Engineer: What surface does this nanobody cover on its target, a PPOX class F420-dependent oxidoreductase from Chloroflexota?

Target: MPLPLPEAARALLNKPAAHALVVTTNKDGSPHATLVWVEERDGAVTFNTATGRRKWFNMRRNPHILVSVQDPDAPRTYAVFEGDAVMSEEGANDQINRLSKKYTGRESYGGFNDRERRVSVRLDLSRITGMGPWIVK

Starting nanobody: QVQLVESGGGLVQAGGSLRLSCAASGSIDSVNYMGWYRQAPGKERELVAAINRSSDTTYYADSVKGRFTISRDNAKNTVYLQMNSLKPEDTAVYYCAAINALIPLKYWGQGTQVTVSS

Structure prediction before any mutation:
């Protein structure tokens, strides 16, 4: 069963300026890191990507990822969420519009195009590391 | 440039209420949140509440959920923090902030003291 998100981690993920660095594994085993918009949804860490991106291919091959979030109000404080990515196209357009509103204020995401489909990613959380109140000791 | 003018701080007994106001002026087109931070002596400034300027999206720190309510009046470029059921641990300087969540970038007011006595 995935670990539940602590209250402090939910608070971090919902901060207006919180960004996530998503680390996936390339075919050759090397890391791939990208910055994404992030939110807490239904008790889970979630973010959005698209079909055809390197992280999308990487997660299809190996769903075990890290999602790192630095506290935008306390730069030495951060959470690393580790677990298995669960990808879905269902609701992904609604999610990226919601994230666009959160980060830019625009009702609609400006990056829709015909060559890719949006993908919502939920993290089945197995471990939290880092520094901050989300670390249970 | 963004200018922020806070008002509404003061001394209140535990269990009481205060309402903070913050009026923004200047180059606010890039600001997509307004909110409140607080800083107690010897502690880091913490985000208390924020509201998106174009939607109903809000943020509250866990320690204030259910007691504090943030609201806005976009015609006046003003944000309000209704603080109910105040506790001594709410004592701090409260800073209005204007936030661009994308870059990110924050602009600060001068702060207003809130003191909650036992």
């Amino acid at each position: 069963m995935p670990l539940p998100l602590p209250e402090a981690a939910r608070a971090l993920l919902n901060k207006p300026a919180a960004h996530a660095l998503v680390v996936t594994t390339n075919k050759d085993g090397s890391p791939h890191a990208t910055l994404v918009w992030v939110e807490e949804r239904d008790g889970a860490v979630t973010f959005n990507t698209a079909t055809g991106r390197r992280k999308w291919f990487n997660m299809r091959r190996n769903p075990h990822i890290l999602v790192s979030v630095q506290d935008p109000d306390a730069p030495r404080t951060y959470a690393v969420f580790e677990g298995d990515a669960v990808m879905s196209e269902e609701g992904a357009n609604d999610q990226i519009n919601r994230l666009s509103k959160k980060y830019t204020g625009r009702e609609s995401y400006g990056g829709f195009n015909d060559r890719e489909r949006r993908v919502s990613v939920r993290l089945d959380l197995s471990r939290i590391t880092g520094m901050g109140p989300w670390i249970v000791k | 440039q963004v200018q922020l003018v806070e008002s509404g701080g003061g001394l209140v007994q535990a269990g009481g209420s205060l309402r903070l106001s913050c009026a923004a002026s200047g180059s606010i087109d890039s600001v997509n949140y307004m909110g409140w931070y607080r800083q107690a002596p010897g502690k880091e400034r913490e985000l208390v509440a924020a509201i998106n300027r174009s939607s109903d999206t809000t943020y509250y720190a866990d320690s204030v959920k259910g007691r504090f309510t943030i609201s806005r009046d976009n015609a006046k470029n003003t944000v309000y923090l209704q603080m109910n059921s105040l506790k001594p641990e709410d004592t701090a300087v409260y800073y209005c902030a204007a936030i661009n969540a994308l870059i990110p970038l924050k602009y600060w007011g001068q702060g207003t003291q809130v003191t909650v006595s036992s």

Analyst: It covers parts of two helices and the nearby loops, a surface of lysines, exposed backbone, small nonpolar patches and a few acidic groups. All structures and outcomes here are computed, not measured. Numbering runs sequentially along each chain, with no antibody scheme.

Engineer: The starting design is the first template. Its Leu102, in CDR3, packs against target Trp37 and Thr104. How does Leu102 to Glu change affinity?

Analyst: Predicted affinity falls sharply, and no reliable pose emerges. A carboxylate is probably a poor substitute for leucine against a tryptophan ring.

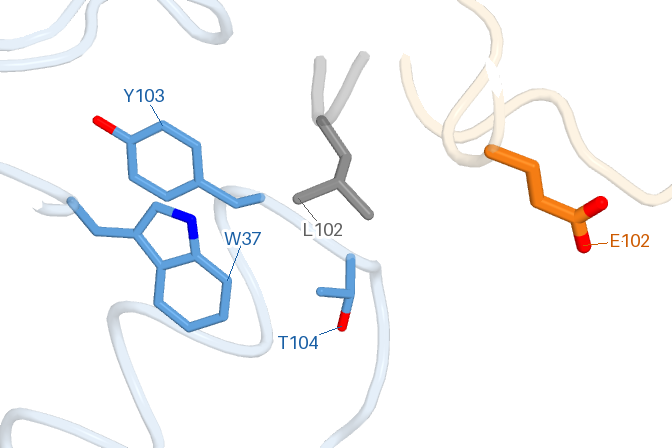
Leu102 to Glu, overlaid on the template's pose near target Trp37, Tyr103 and Thr104, with the old side chain gray, the new one orange and target residues blue. The close-ups each come from a single predicted structure, whose polar contacts are dashed; some don't hold up in repeat predictions, and the text doesn't count them.

Engineer: Pro104, also in CDR3, only grazes target Ala17. Would Pro104 to Phe hurt binding?

Analyst: Yes, it's predicted to hurt badly, leaving the binder's placement uncertain. So light a contact explains little, though the ring may be too bulky here.

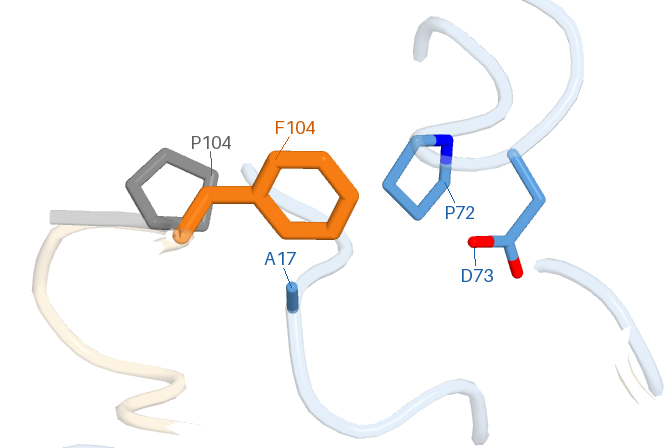
Pro104 to Phe, with target Ala17, Pro72 and Asp73.

Engineer: Thr57 in CDR2 has no lasting contact with the target. Is Thr57 to Leu an improvement or a liability?

Analyst: It improves predicted binding, and this variant becomes the template. Leu57 lies against target Lys102. A lysine's stem is hydrocarbon, and the longer, nonpolar leucine probably takes advantage of that.

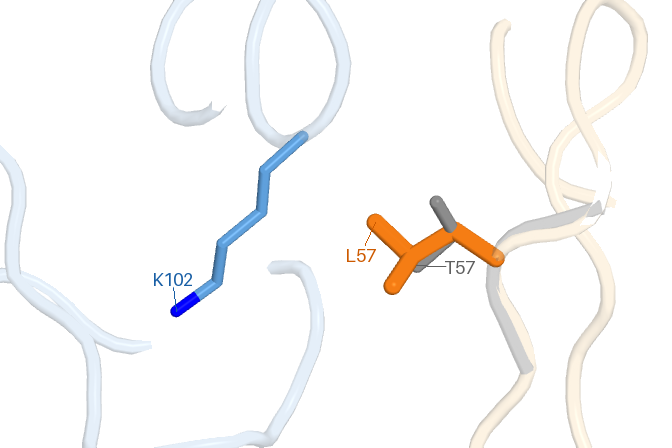
Thr57 to Leu, with target Lys102.

Engineer: Lys106 in CDR3 forms a salt bridge with target Asp73 and a hydrogen bond to the backbone of target Pro72. Can the Lys106 to Tyr variant out-bind the template?

Analyst: No, it's predicted to fall far short, with no convincing pose. With the rest of this loop unchanged, tyrosine apparently cannot make up for the lysine's interactions.

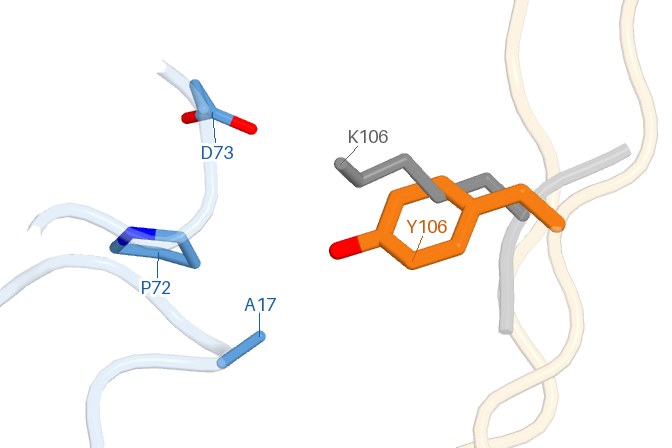
Lys106 to Tyr, overlaid on the template's pose near target Ala17, Pro72 and Asp73.

Engineer: Take Asn32 to Leu, Tyr59 to Trp, Ala101 to Gly and Pro104 to Thr together. On the target, Asn32 bonds to the Tyr103 backbone and touches Thr104, while Tyr59 covers Asn14, Lys15 and Pro16. Ala101 meets Pro16 and Ala17, and Pro104 meets Ala17. Is affinity gained or lost?

Analyst: The variant loses a great deal of predicted affinity. Leu32 touches target Tyr103 and Thr104 but lacks the hydrogen bond. Trp59 keeps the packing and adds a bond to the target's Ala11 backbone. Gly101 only brushes target Tyr103, Thr104 of the binder makes no stable contact, and binder Leu102 leaves target Trp37. The losses plausibly outweigh the new bond, but no single mutation can be blamed.

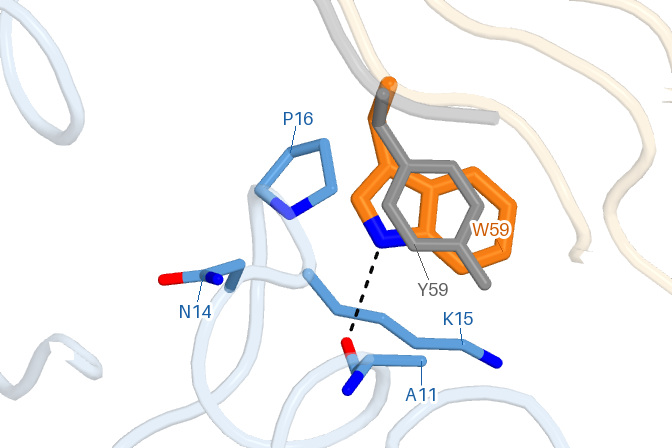
Tyr59 to Trp, with target Ala11, Asn14, Lys15 and Pro16.

Engineer: The template's Tyr59, in CDR2, still lies across target Asn14, Lys15 and Pro16. What does Tyr59 to Asp do to affinity?

Analyst: Predicted affinity drops steeply, and the pose becomes unreliable. Even with a lysine nearby, a short acid probably cannot replace the ring's broad contact.

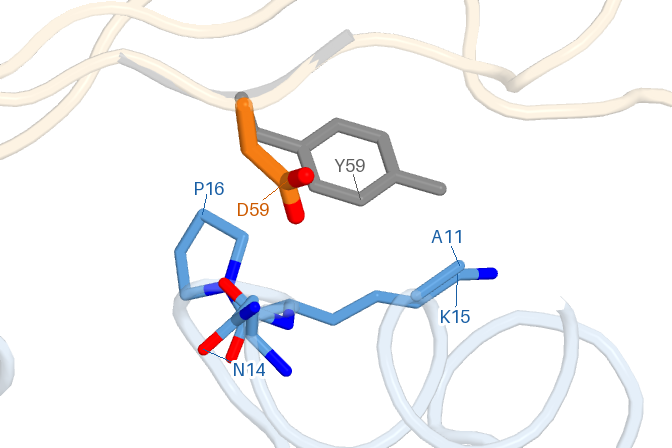
Tyr59 to Asp, overlaid on the template's pose near target Ala11, Asn14, Lys15 and Pro16.

Engineer: Ala101 in CDR3 rests on target Pro16 and Ala17. Would Ala101 to Val hurt?

Analyst: Yes, it's expected to weaken binding. Val101 keeps both contacts and adds target Tyr103, but binder Leu102 also moves onto Tyr103 and off target Trp37. The branched side chain seems to displace its neighbor, so extra contact need not mean a better fit.

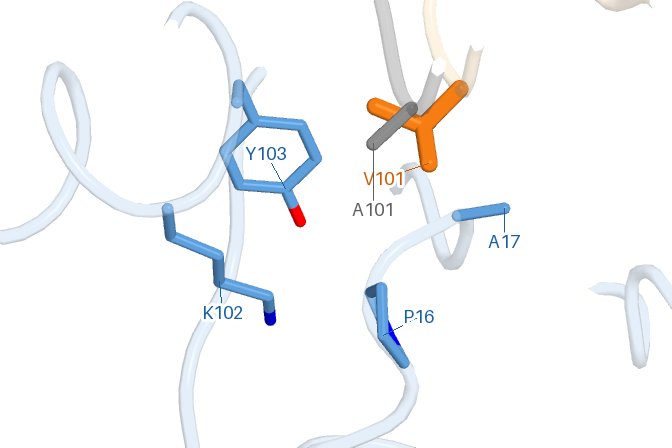
Ala101 to Val, with target Pro16, Ala17, Lys102 and Tyr103.

Engineer: Consider Asn52 to Asp, Ser54 to Gly and Ser55 to Arg in CDR2, plus Leu102 to Tyr. Asn52 and Ser54 bond to the target backbone at Lys101 and Gly105, respectively. Ser55 touches target Lys101, and Leu102 sits on target Trp37 and Thr104. Improvement or liability?

Analyst: The set is a severe liability in the prediction, and no trustworthy pose results. Lost hydrogen bonds, an arginine beside a lysine, or crowding by the tyrosine could each contribute.

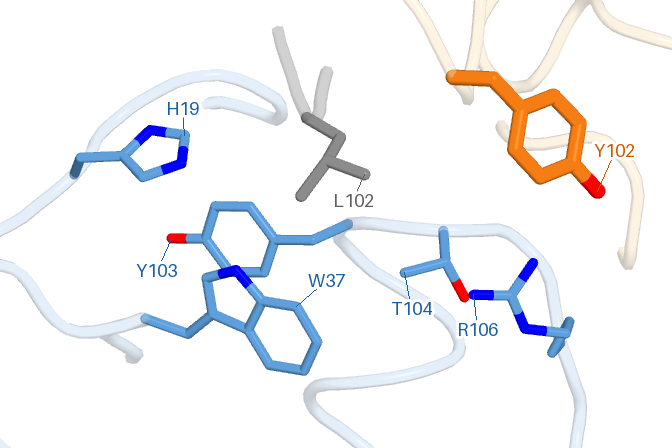
Leu102 to Tyr, overlaid on the template's pose near target His19, Trp37, Tyr103, Thr104 and Arg106.

Engineer: Ser54 hydrogen-bonds to the backbone of target Gly105. Can Ser54 to Thr alone beat the template?

Analyst: No, it's predicted to roughly tie, so the template stays. Thr54 just skims Gly105, which suggests that this hydrogen bond contributes little.

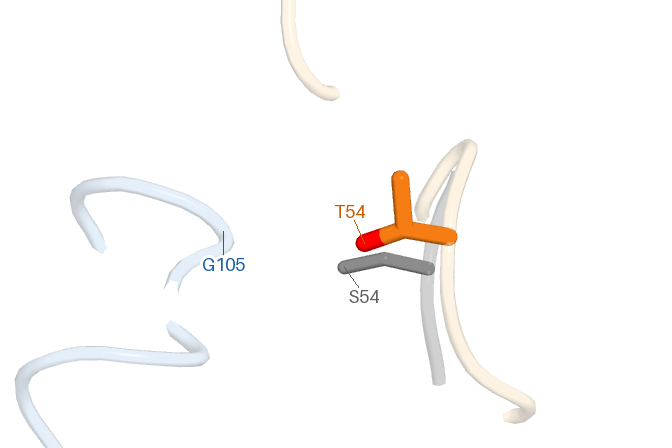
Ser54 to Thr, with target Gly105.

Engineer: Tyr33 in CDR1 packs against target Pro16 and bonds to the backbone of target Lys102. Does Tyr33 to Trp gain or lose affinity?

Analyst: It gains predicted affinity, and the new template carries both Trp33 and Leu57. Trp33 retains both interactions and also packs against Lys102. Binder Leu57 now reaches target Lys101, while binder Ala101 loses target Ala17. The indole likely covers more surface while still donating a hydrogen bond.

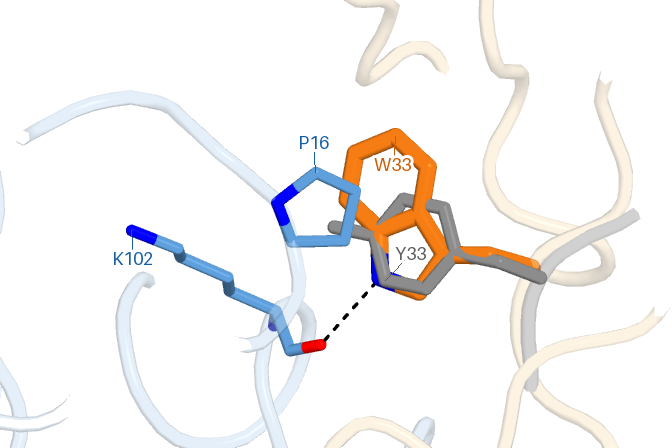
Tyr33 to Trp, with target Pro16 and Lys102.

Engineer: Now combine Trp33 to Tyr, Leu57 to Thr, Ala101 to Gly and Leu105 to Ile. On the target, Trp33 engages Pro16 and Lys102, Leu57 meets Lys101 and Lys102, and Ala101 meets Pro16 and Tyr103. Leu105 in CDR3 has no regular partner. How does affinity change?

Analyst: Predicted affinity falls a long way, with no dependable pose. Both earlier gains are undone, and glycine may loosen CDR3, though the individual effects cannot be separated.

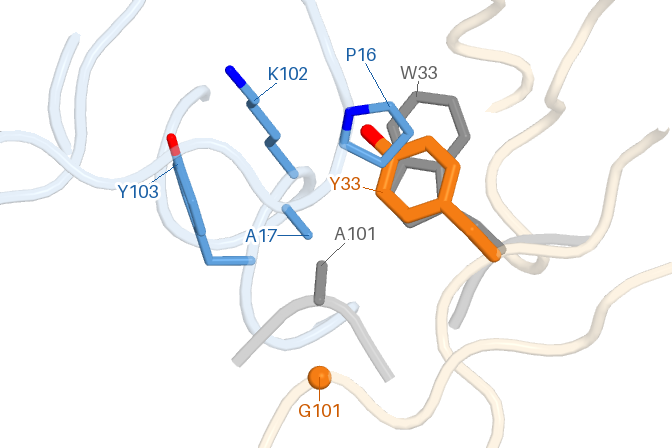
Trp33 to Tyr and Ala101 to Gly, overlaid on the template's pose near target Pro16, Ala17, Lys102 and Tyr103.

Engineer: Asn32 in CDR1 now bonds to the target backbone at both Lys102 and Tyr103, and touches target Thr104. Would Asn32 to Tyr hurt?

Analyst: Yes, it's predicted to hurt greatly. Tyr32 keeps only the Thr104 contact, and binder Pro104 loses target Ala17. The compact amide probably suits this exposed backbone in a way neither tyrosine nor the earlier leucine can.

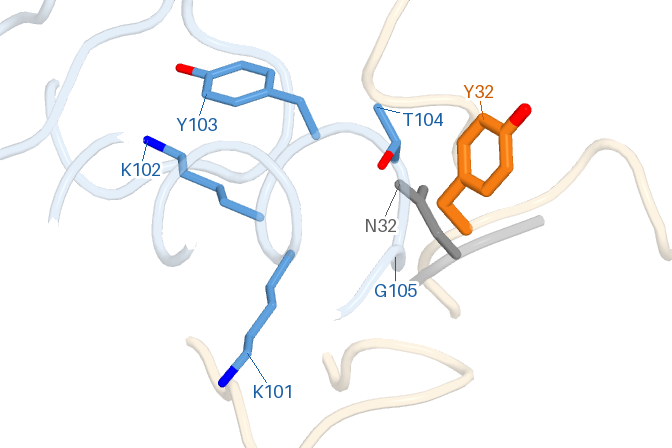
Asn32 to Tyr, with target Lys101, Lys102, Tyr103, Thr104 and Gly105.

Engineer: What about Asn32 to Arg, Trp33 to Arg, Ser54 to Asn and Leu102 to Ile? Asn32, Trp33 and Ser54 all bond to the target backbone between Lys102 and Gly105. Leu102 packs on target Trp37 and Thr104 and shares a main-chain hydrogen bond with target Tyr103. Does the combination help, or is it a liability?

Analyst: It's a major predicted liability, and the binder finds no clear placement. Two arginines near the target's lysines may be repelled, but the other mutations could matter too.

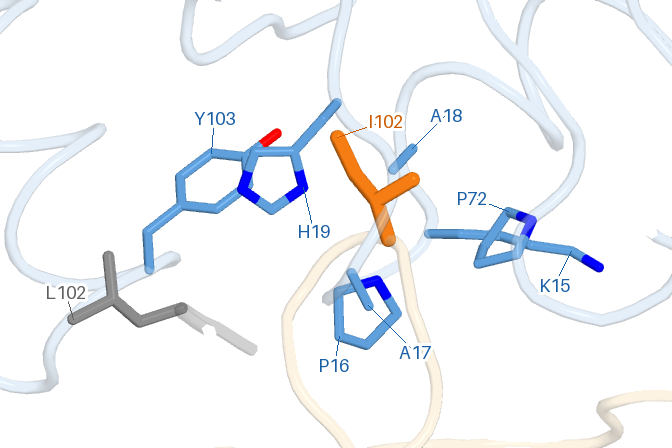
Leu102 to Ile, overlaid on the template's pose near target Lys15 through His19, Pro72 and Tyr103.

Engineer: Another variant has Trp33 to Ala, Asn52 to Lys, Leu57 to Asn and Leu102 to Glu. Trp33 and Leu57 cover target Pro16, Lys101 and Lys102 between them, Asn52 bonds to that Lys101's backbone, and Leu102 meets target Trp37, Tyr103 and Thr104. Can it out-bind the template?

Analyst: No, predicted binding falls far short, without a credible pose. Much nonpolar surface disappears, and Glu102 alone is already very unfavorable in the starting design, so this says little about the other mutations individually.

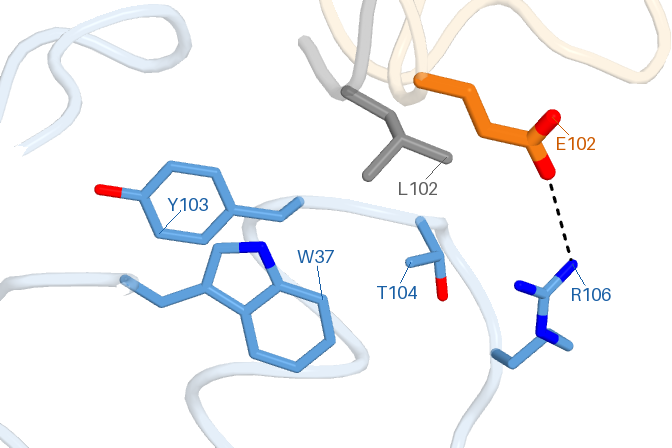
Leu102 to Glu, with target Trp37, Tyr103, Thr104 and Arg106.

Engineer: Take Leu57 to Ile, Pro104 to Val, Leu105 to Gln and Lys106 to Tyr. On the target, Leu57 touches Lys101 and Lys102, Pro104 touches Ala17, Leu105 has no consistent contact, and Lys106 holds Pro72 and Asp73. Is affinity gained or lost?

Analyst: Predicted affinity is gained, and this becomes the template. Ile57 keeps target Lys101, Val104 keeps Ala17, Gln105 stays free, and Tyr106 hydrogen-bonds to Asp73. Binder Asp56 gains packing and a salt bridge with target Lys101, although it nears the like-charged target Glu107. Binder Asn52 and Ser54 lose their bonds to the target backbone.

Tyr106 fares very poorly as a lone mutation, so context seems to matter. Perhaps replacing the proline lets CDR3 accommodate it, but no variant isolates the cause.

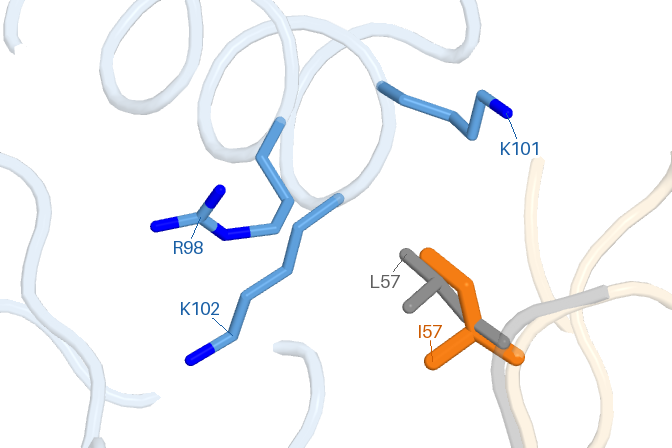
Leu57 to Ile, with target Arg98, Lys101 and Lys102.

Engineer: Which design comes out best overall?

Analyst: That last variant, which is predicted to bind far better than the start and has a confidently modelled interface. It carries Trp33, Ile57, Val104, Gln105 and Tyr106.

Final nanobody: QVQLVESGGGLVQAGGSLRLSCAASGSIDSVNWMGWYRQAPGKERELVAAINRSSDITYYADSVKGRFTISRDNAKNTVYLQMNSLKPEDTAVYYCAAINALIVQYYWGQGTQVTVSS

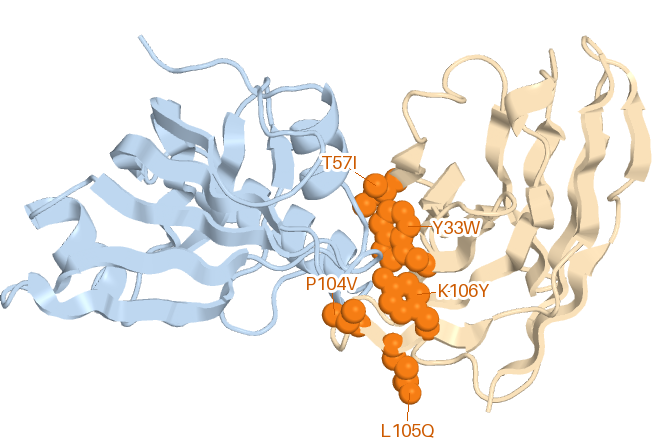
The final complex, with the target pale blue, the binder pale orange and side chains that differ from the start as orange spheres.

Engineer: So what does this target want from a binder?

Analyst: Along the target's Lys101 to Thr104 stretch, the predictions favor a compact hydrogen-bonding Asn32, a large aromatic Trp33 that also covers target Pro16, and leucine or isoleucine at binder position 57. They favor binder Tyr59 across target Asn14 and Lys15, a small Ala101, and Leu102 against target Trp37. Target Asp73 takes hydrogen bonds from binder Tyr37 in the framework and from position 106, where tyrosine is favored only with its accompanying mutations. Binder position 54 tolerates serine or threonine.

The predictions disfavor acids at binder positions 59 and 102, aromatic bulk at 32 and 104, and valine at 101, where added contact appears to pull Leu102 away from the target's tryptophan.